Designing a minibinder against an Actinomycetes Fe-containing alcohol dehydrogenase-like C-terminal domain-containing protein

The target sequence: MRIYSYHKICHVLGGRYDLPHAPTHAVVLPYVLALNAPGAPLAERRIAAALDYPSALEGLQALRAELDAPRALRDYGFDEARIPDAVQAILTEVPDSNPVPVTADNLDRLLRQAWERRIGRTGRVRHRGR

The starting binder, 69 residues long: MDFEKIFERLVEAAPIPSEELDEAVRAFEAAKESEDSAEFSLFFQSILAVIINKLLEEEEEEEEEEEEQ

A model of the two together, with the target as the first chain:
Amino acid sequence: MRIYSYHKICHVLGGRYDLPHAPTHAVVLPYVLALNAPGAPLAERRIAAALDYPSALEGLQALRAELDAPRALRDYGFDEARIPDAVQAILTEVPDSNPVPVTADNLDRLLRQAWERRIGRTGRVRHRGR
Amino acid sequence: MDFEKIFERLVEAAPIPSEELDEAVRAFEAAKESEDSAEFSLFFQSILAVIINKLLEEEEEEEEEEEEQ
Repeated sequence: MRIYSYHKICHVLGGRYDLPHAPTHAVVLPYVLALNAPGAPLAERRIAAALDYPSALEGLQALRAELDAPRALRDYGFDEARIPDAVQAILTEVPDSNPVPVTADNLDRLLRQAWERRIGRTGRVRHRGR
Repeated sequence: MDFEKIFERLVEAAPIPSEELDEAVRAFEAAKESEDSAEFSLFFQSILAVIINKLLEEEEEEEEEEEEQ
């Protein structure tokens, strides 16, 4: 069974909020990984090992930075004020069979992280890391 | 970062072969022919989504106790 939360989240964001398909998928992926990883700890370790990072999320974010991936839904016109509406719309579409129970709380966190990815950053991120 | 090497390691990390993984491999080969680096980046990320979600899905389905049927 596929992880339905990723597909349903992207479907709602693209269809209901008219966000562009490919950038939306790219922005959402790390946070769906973070949402579902607690229910799949072996998969999380395998992904982390494949990326050669201490965690799957750290590795995925490093890979996304290298790819110059889309950073945040706000960059594509998603309005923070619409997050509560999006949470409710997504809740109606995500099946109960998702590996981690999908709740209003964790969807809200997911969408805020995807929307706000740049909070706490000034845009002068050092790439060398030293 | 070597994207092809990372992709191969992720595919190898999947515990159960599947048609979704085979399709992801073919999609990656096609994406490498993209002439636009931004286009390649988005294609690669969508392919990563398939593999990452497949890995998460397979752990939920348990690992290989399907013998003895």

The site is mostly helical. The binder's first helix lies against target Ile47, Ala50 and Leu63. Its third helix runs from target Leu67 and Pro70, past Ala26 and Leu29, toward Ala40, Pro99 and the target's N-terminus.

All structures and effects on binding here are computational judgments from modelled interfaces, not measurements. Each variant makes substitutions in the binder and is compared with the reference, the best design up to that point.

What happens when Glu20 goes to Thr and Glu60 to Ala? Glu20 has no steady contact with the target, while Glu60 rests on target Pro99.

Result: The variant ranks about level, and the start remains the reference. Thr20 makes no lasting contact and Ala60 still meets Pro99, so neither acidic side chain appears essential.

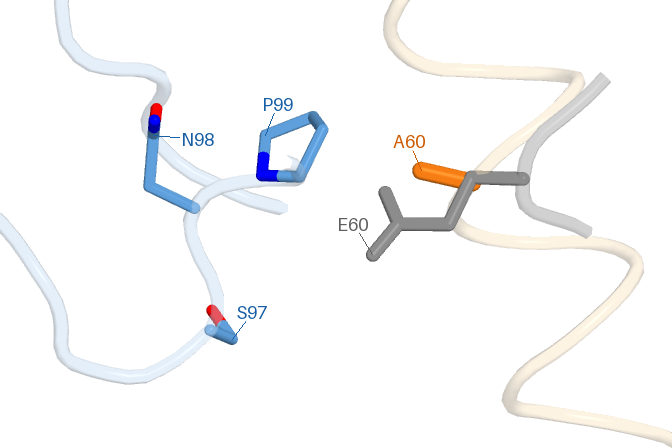
Glu60 to Ala near target Ser97, Asn98 and Pro99, with the old side chain gray, the new one orange and target residues blue. Dashes in these pictures mark polar contacts in a single prediction; only those that persist from model to model count as bonds in the text.

How does the binder respond to Gln45 to Met with Glu63 to Arg? Gln45 packs against target Ala26 and Ala69, and Glu63 has no regular partner.

Result: Computed binding goes up, and both substitutions enter the reference. Met45 keeps those contacts and adds target Arg64 and Leu67, while Arg63 grazes target Gly39. A flexible, nonpolar methionine plausibly suits this largely hydrophobic patch, though the credit cannot be divided.

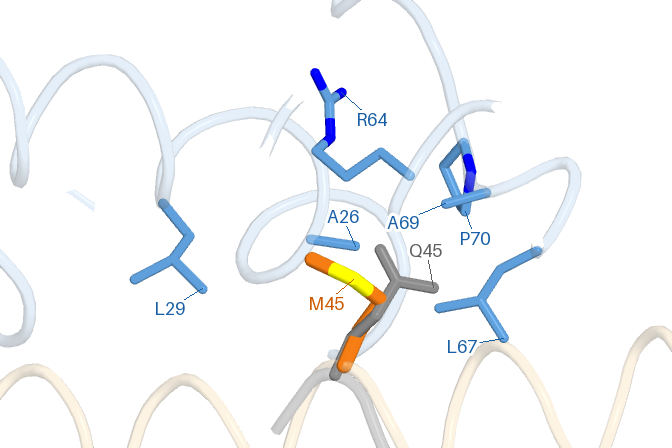
Gln45 to Met among target Ala26, Arg64, Leu67 and Ala69.

What does Phe3 to Tyr do? The phenylalanine ring lies on target Leu63, Glu66 and Leu67.

Result: The ranking hardly moves, so Phe3 stays. Tyrosine touches the same residues, suggesting that the ring does the work and the hydroxyl adds little.

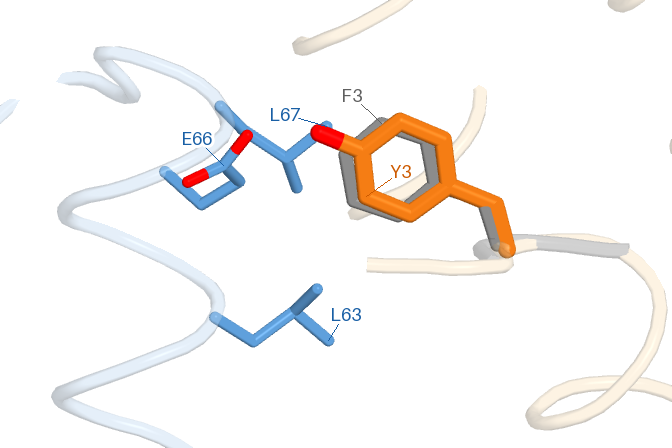
Phe3 to Tyr beside target Leu63, Glu66 and Leu67.

What about Asn53 to Met, where the asparagine leans on target Tyr6?

Result: Computed binding is essentially unchanged, and Asn53 is retained. Methionine keeps Tyr6 and reaches target Val32, but the added contact brings no evident benefit.

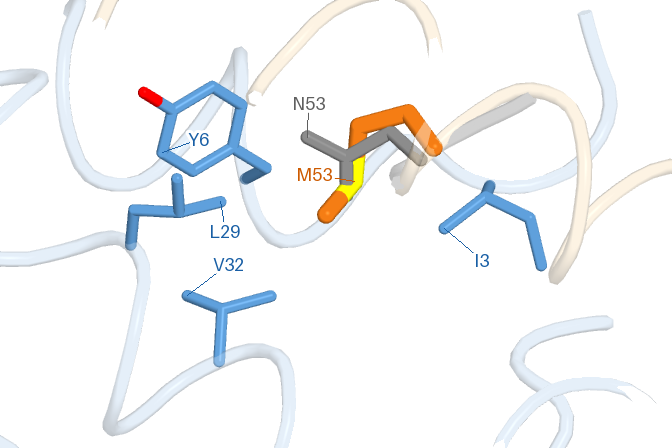
Asn53 to Met near target Tyr6 and Val32.

How do Met1 to Ile and Glu59 to Leu fare together? Binder Met1 touches target Ala62, Leu63 and Glu66. Glu59 sits against target Ala40 and Leu42 and hydrogen-bonds to the backbone of Leu42 and Ala43.

Result: The pair is predicted to destabilize the complex and is dropped. Ile1 holds only Glu66. Leu59 packs against target Leu42, Ala43 and Arg46, but its side chain cannot hydrogen-bond. That loss is a likely cost, although either substitution could contribute.

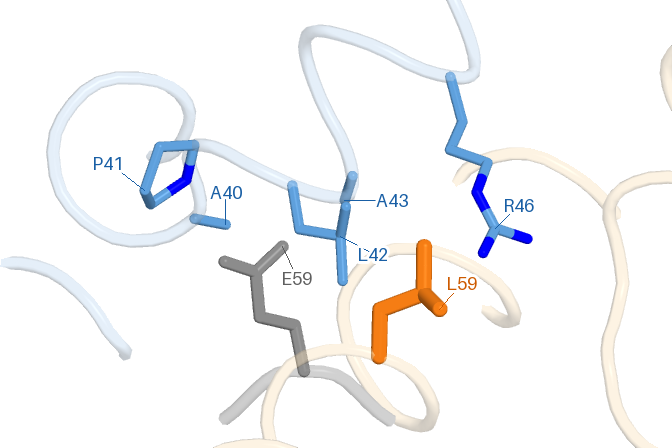
Glu59 to Leu beside target Ala40, Leu42, Ala43 and Arg46.

What follows from Glu61 to Gln with Arg63 to Lys? Glu61 lies against target Arg2, and Arg63 brushes target Gly39.

Result: This variant ranks alongside the reference without replacing it. Gln61 only skims target Met1, while Lys63 hydrogen-bonds to the Gly39 backbone. One long, positive side chain can probably stand in for another here.

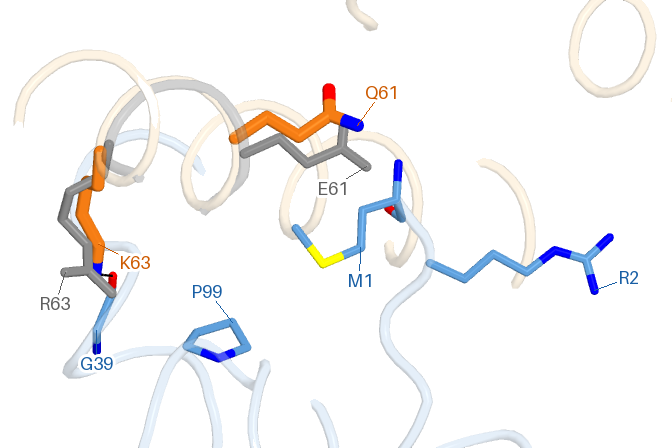
Glu61 to Gln and Arg63 to Lys near target Met1, Arg2 and Gly39.

How does Glu60 to Ile play out, given that the glutamate rests on target Pro99?

Result: The modelled interface improves, and Ile60 joins the reference. It keeps Pro99 and adds target Ile3. Since alanine here, in a paired substitution, made little difference, the gain probably comes from nonpolar bulk spanning these residues rather than simply from removing a charge.

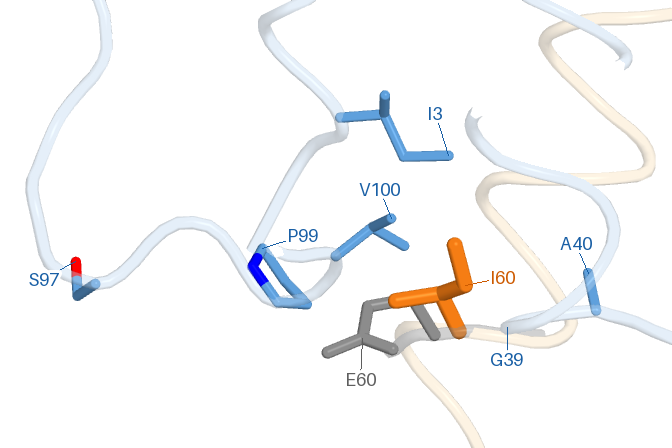
Glu60 to Ile near target Ile3 and Pro99.

What about Glu61 to Ile, one position along? In this reference, Glu61 touches target Met1.

Result: There is no clear shift in computed binding, and Glu61 stays. Ile61 lies against target Arg2 instead, a charged neighbour that presumably offers a hydrophobic side chain little.

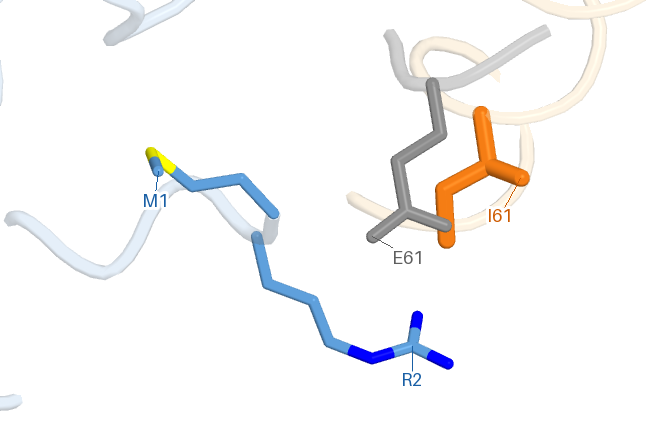
Glu61 to Ile beside target Met1 and Arg2.

What comes of Phe44 to His with Leu55 to Met? Phe44 covers target Leu63 and Leu67, and Leu55 meets target Ile47.

Result: The variant ranks lower and is set aside. Met55 keeps Ile47, but His44 loses Leu63, and binder Met45 loses target Leu67. A smaller, more polar ring probably suits these leucines poorly, though its effect is not isolated.

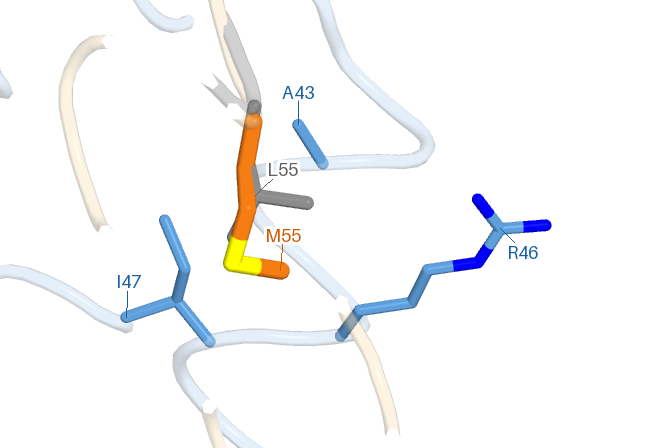
Leu55 to Met near target Ala43, Arg46 and Ile47.

How do Asn53 to Ala and Arg63 to Asn affect the complex? Asn53 contacts target Tyr6, and Arg63 now hydrogen-bonds to the backbone of target Gly39.

Result: Computed binding goes down, so neither is kept. Ala53 has no steady contact, and Asn63 only brushes Gly39. Methionine at 53 and lysine at 63 were tolerated, so insufficient reach at either position may be the trouble.

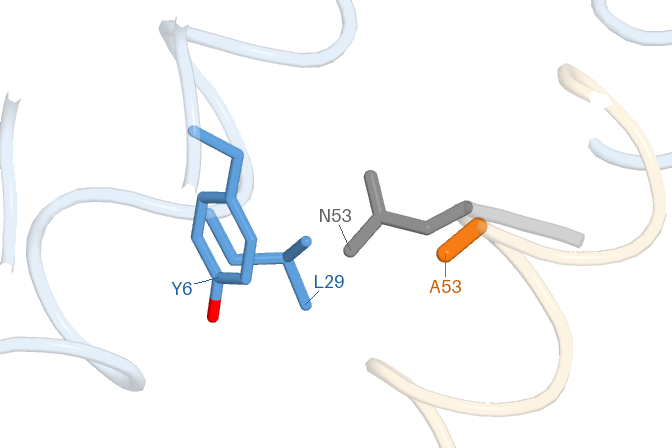
Asn53 to Ala near target Tyr6 and Leu29.

What is the effect of Met1 to Tyr with Ser37 to Trp? Binder Met1 lies along target Ala62, Leu63 and Glu66, while Ser37 has no steady contact.

Result: The modelled interface deteriorates, and the reference stands. Tyr1 retains only Glu66, while Trp37 settles on target Leu67 and hydrogen-bonds to its backbone. With contacts both gained and lost, the cause is unclear.

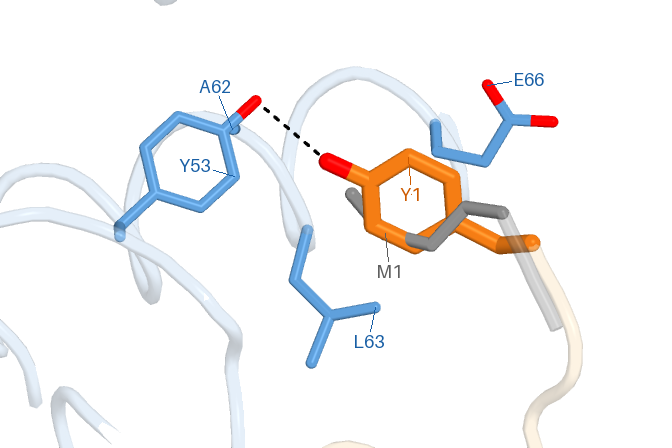
Met1 to Tyr near target Ala62, Leu63 and Glu66.

What happens with Ala38 to Ile and Glu59 to Lys? Ala38 has no regular target partner. Glu59 touches target Ala40, Pro41 and Leu42 and bonds to the backbone of Leu42 and Ala43.

Result: These substitutions are predicted to destabilize the complex and are discarded. Ile38 finds no partner either, Lys59 moves to target Pro99, and the binder shifts its pose. Lysine cannot accept hydrogen bonds as glutamate does, which may release an anchor.

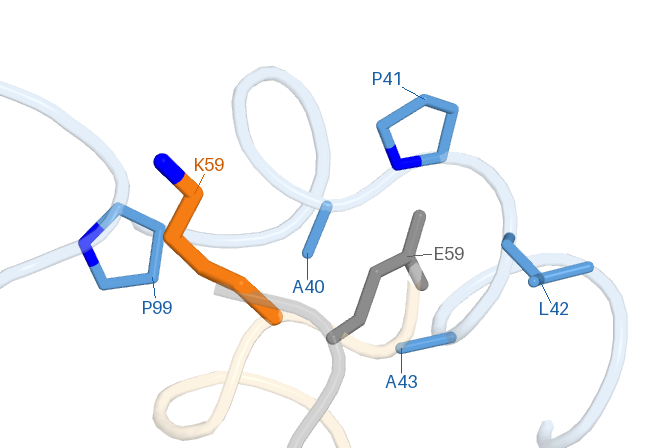
Glu59 to Lys with target Ala40, Leu42, Ala43 and Pro99.

How do Ser41 to Ala and Leu42 to Val compare with the reference? Ser41 touches target Leu67 and hydrogen-bonds to its backbone. Binder Leu42 rests on target Ala22, Pro23 and Pro70.

Result: They rank about the same and are not carried forward. Val42 keeps the leucine's partners, and Ala41 packs against target Leu67 and Ala69. The serine's hydrogen bond seems dispensable, at least in this pairing.

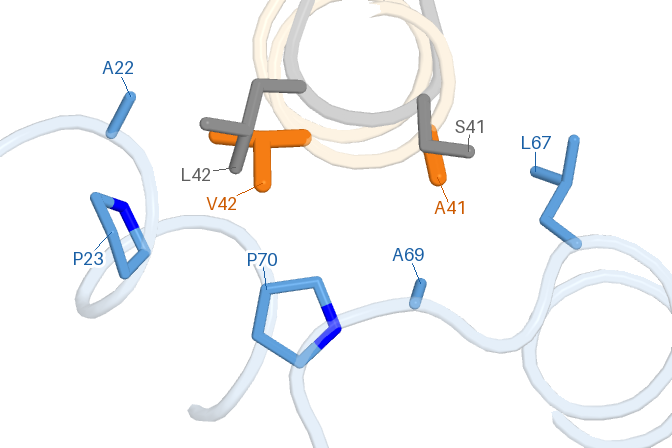
Ser41 to Ala and Leu42 to Val near target Ala22, Pro23, Leu67, Ala69 and Pro70.

What does Glu64 to Tyr bring, where the glutamate touches target Pro99?

Result: Computed binding holds steady, and Glu64 remains. Tyrosine keeps Pro99 and hydrogen-bonds to the backbone of target Ser97. Near the binder's tail, such a bond may be too exposed to water to count for much.

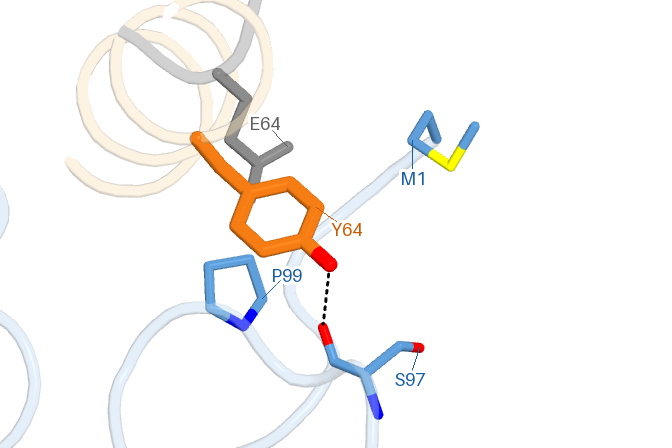
Glu64 to Tyr near target Ser97 and Pro99.

What follows from Leu55 to Val with Glu57 to Gln? Leu55 contacts target Ile47, and Glu57 contacts target Ile3.

Result: The pair is predicted to stabilize the complex and becomes part of the reference. Val55 touches target Ala43 as well as Ile47. Gln57 lies on target Arg2 and hydrogen-bonds to the backbone of target Met1 and Ile3. Nearby, binder Glu61 forms a salt bridge with Arg2, and Glu64 bonds to the Met1 backbone. An amide both donates and accepts hydrogen bonds, which may help secure the target's N-terminus, though valine could share the credit.

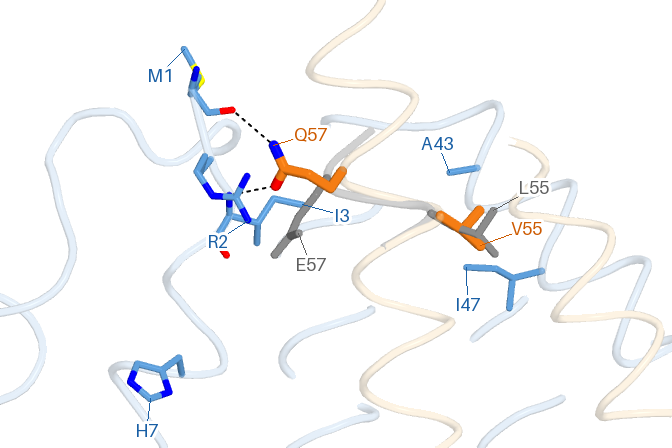
Leu55 to Val and Glu57 to Gln with target Met1, Arg2, Ile3, Ala43 and Ile47.

What if Val55 goes back to Leu while Gln57 goes to Met? Val55 meets target Ala43 and Ile47, and Gln57 bonds to the target's N-terminal backbone.

Result: The ranking falls, so Val55 and Gln57 stay. Leu55 loses Ala43, and Met57 lies on target Tyr4 without the hydrogen bonds. This fits a role for the amide, but again does not separate the positions.

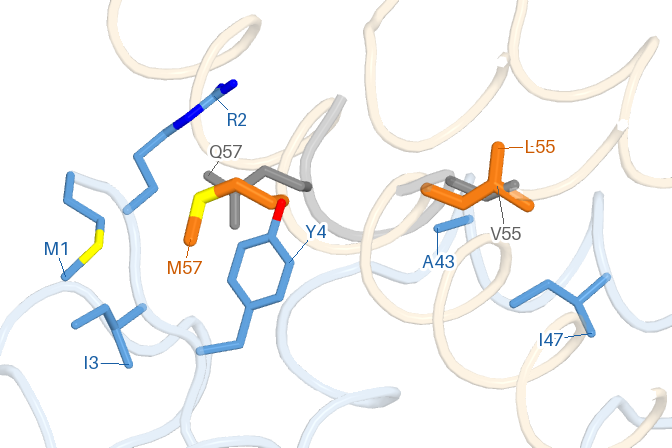
Val55 to Leu and Gln57 to Met with target Met1, Ile3, Tyr4, Ala43 and Ile47.

How do Arg9 to Ile and Leu56 to Ala fare? Arg9 rests on target Ala50 and hydrogen-bonds to the backbone of target Ala49. Leu56 packs among target Ile3, Leu33 and Ala40.

Result: Computed binding goes down sharply, and both are rejected. Ile9 keeps Ala50 but loses the bond, while Ala56 merely grazes target Ala40 and Ala43. Emptying a hydrophobic pocket is a plausible cause, possibly compounded by losing the arginine.

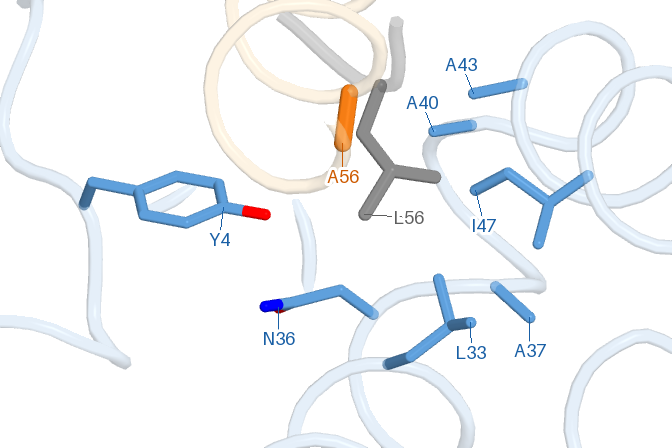
Leu56 to Ala near target Leu33, Ala40 and Ala43.

What does Glu59 to Tyr do alone? The glutamate touches target Ala40 and Leu42 and bonds to the backbone of Leu42 and Ala43.

Result: The modelled interface deteriorates greatly, and Glu59 is retained. Tyr59 packs against target Leu42, Ala43 and Arg46 and hydrogen-bonds to Arg46, but the backbone bonds vanish, as they did with leucine and lysine. The carboxylate probably caps exposed backbone NH groups at the start of a target helix, which none of these replacements reproduces.

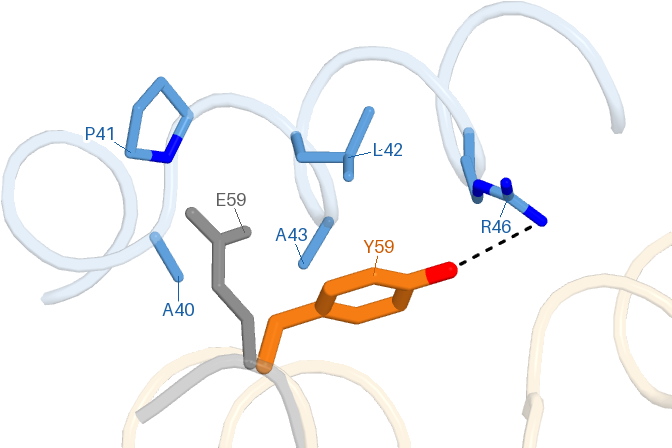
Glu59 to Tyr beside target Ala40, Leu42, Ala43 and Arg46.

What comes of Met1 to Thr with Glu64 to Lys? Binder Met1 touches target Leu63 and Glu66, while Glu64 contacts target Met1 and bonds to its backbone.

Result: The variant ranks roughly level, leaving the reference unchanged. Thr1 loses Leu63 but hydrogen-bonds to Glu66, and Lys64 touches target Met1 without the bond. Both positions seem to allow some freedom, unless opposing effects cancel.

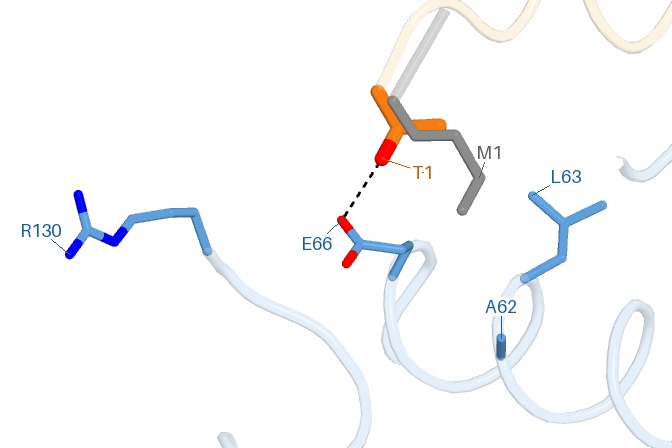
Met1 to Thr near target Ala62, Leu63 and Glu66.

The best design overall carries Gln45 to Met, Leu55 to Val, Glu57 to Gln, Glu60 to Ile and Glu63 to Arg. It ranks far above the start, and its interface is predicted with confidence.

The final sequence: MDFEKIFERLVEAAPIPSEELDEAVRAFEAAKESEDSAEFSLFFMSILAVIINKVLQEEIEEREEEEEQ

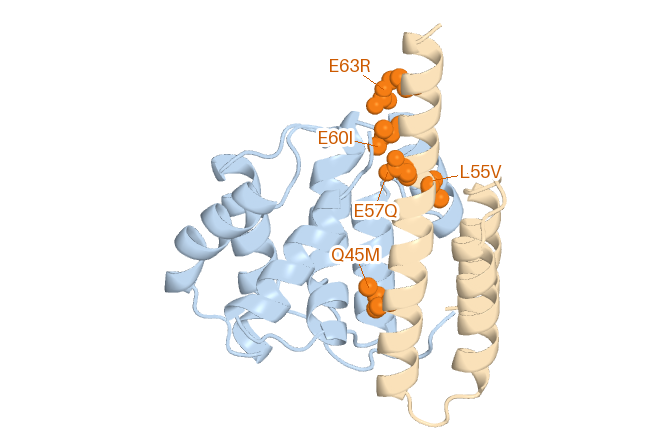
The whole final complex, with the target pale blue, the binder pale orange and side chains that differ from the start as orange spheres.

For this target, the predictions favor a hydrophobic contact surface edged with hydrogen bonds to the target's backbone. Target Leu63 and Leu67 are served by binder Phe3, for which tyrosine also works, and Phe44, with Met45 extending the cover to target Ala26. Further along, the predictions favor compact Val55 against target Ala43 and Ile47, a full-sized Leu56 against target Leu33, and Ile60 between target Ile3 and Pro99.

Among polar residues, they favor Glu59 at the backbone of target Leu42 and Ala43, Gln57 at the target's N-terminus, Arg9 at target Ala49, and arginine or lysine at binder position 63 to reach target Gly39. Only Glu59 and Ile60 have their advantage shown by single substitutions; the other preferences rest on paired or neutral ones.

The predictions argue most clearly against replacing Glu59, and more tentatively against shrinking binder positions 9, 53, 56 or 63 or putting a polar ring at 44. Extra contacts at 53 or 64 bring no computed gain, so a new contact alone is not enough reason to keep a substitution.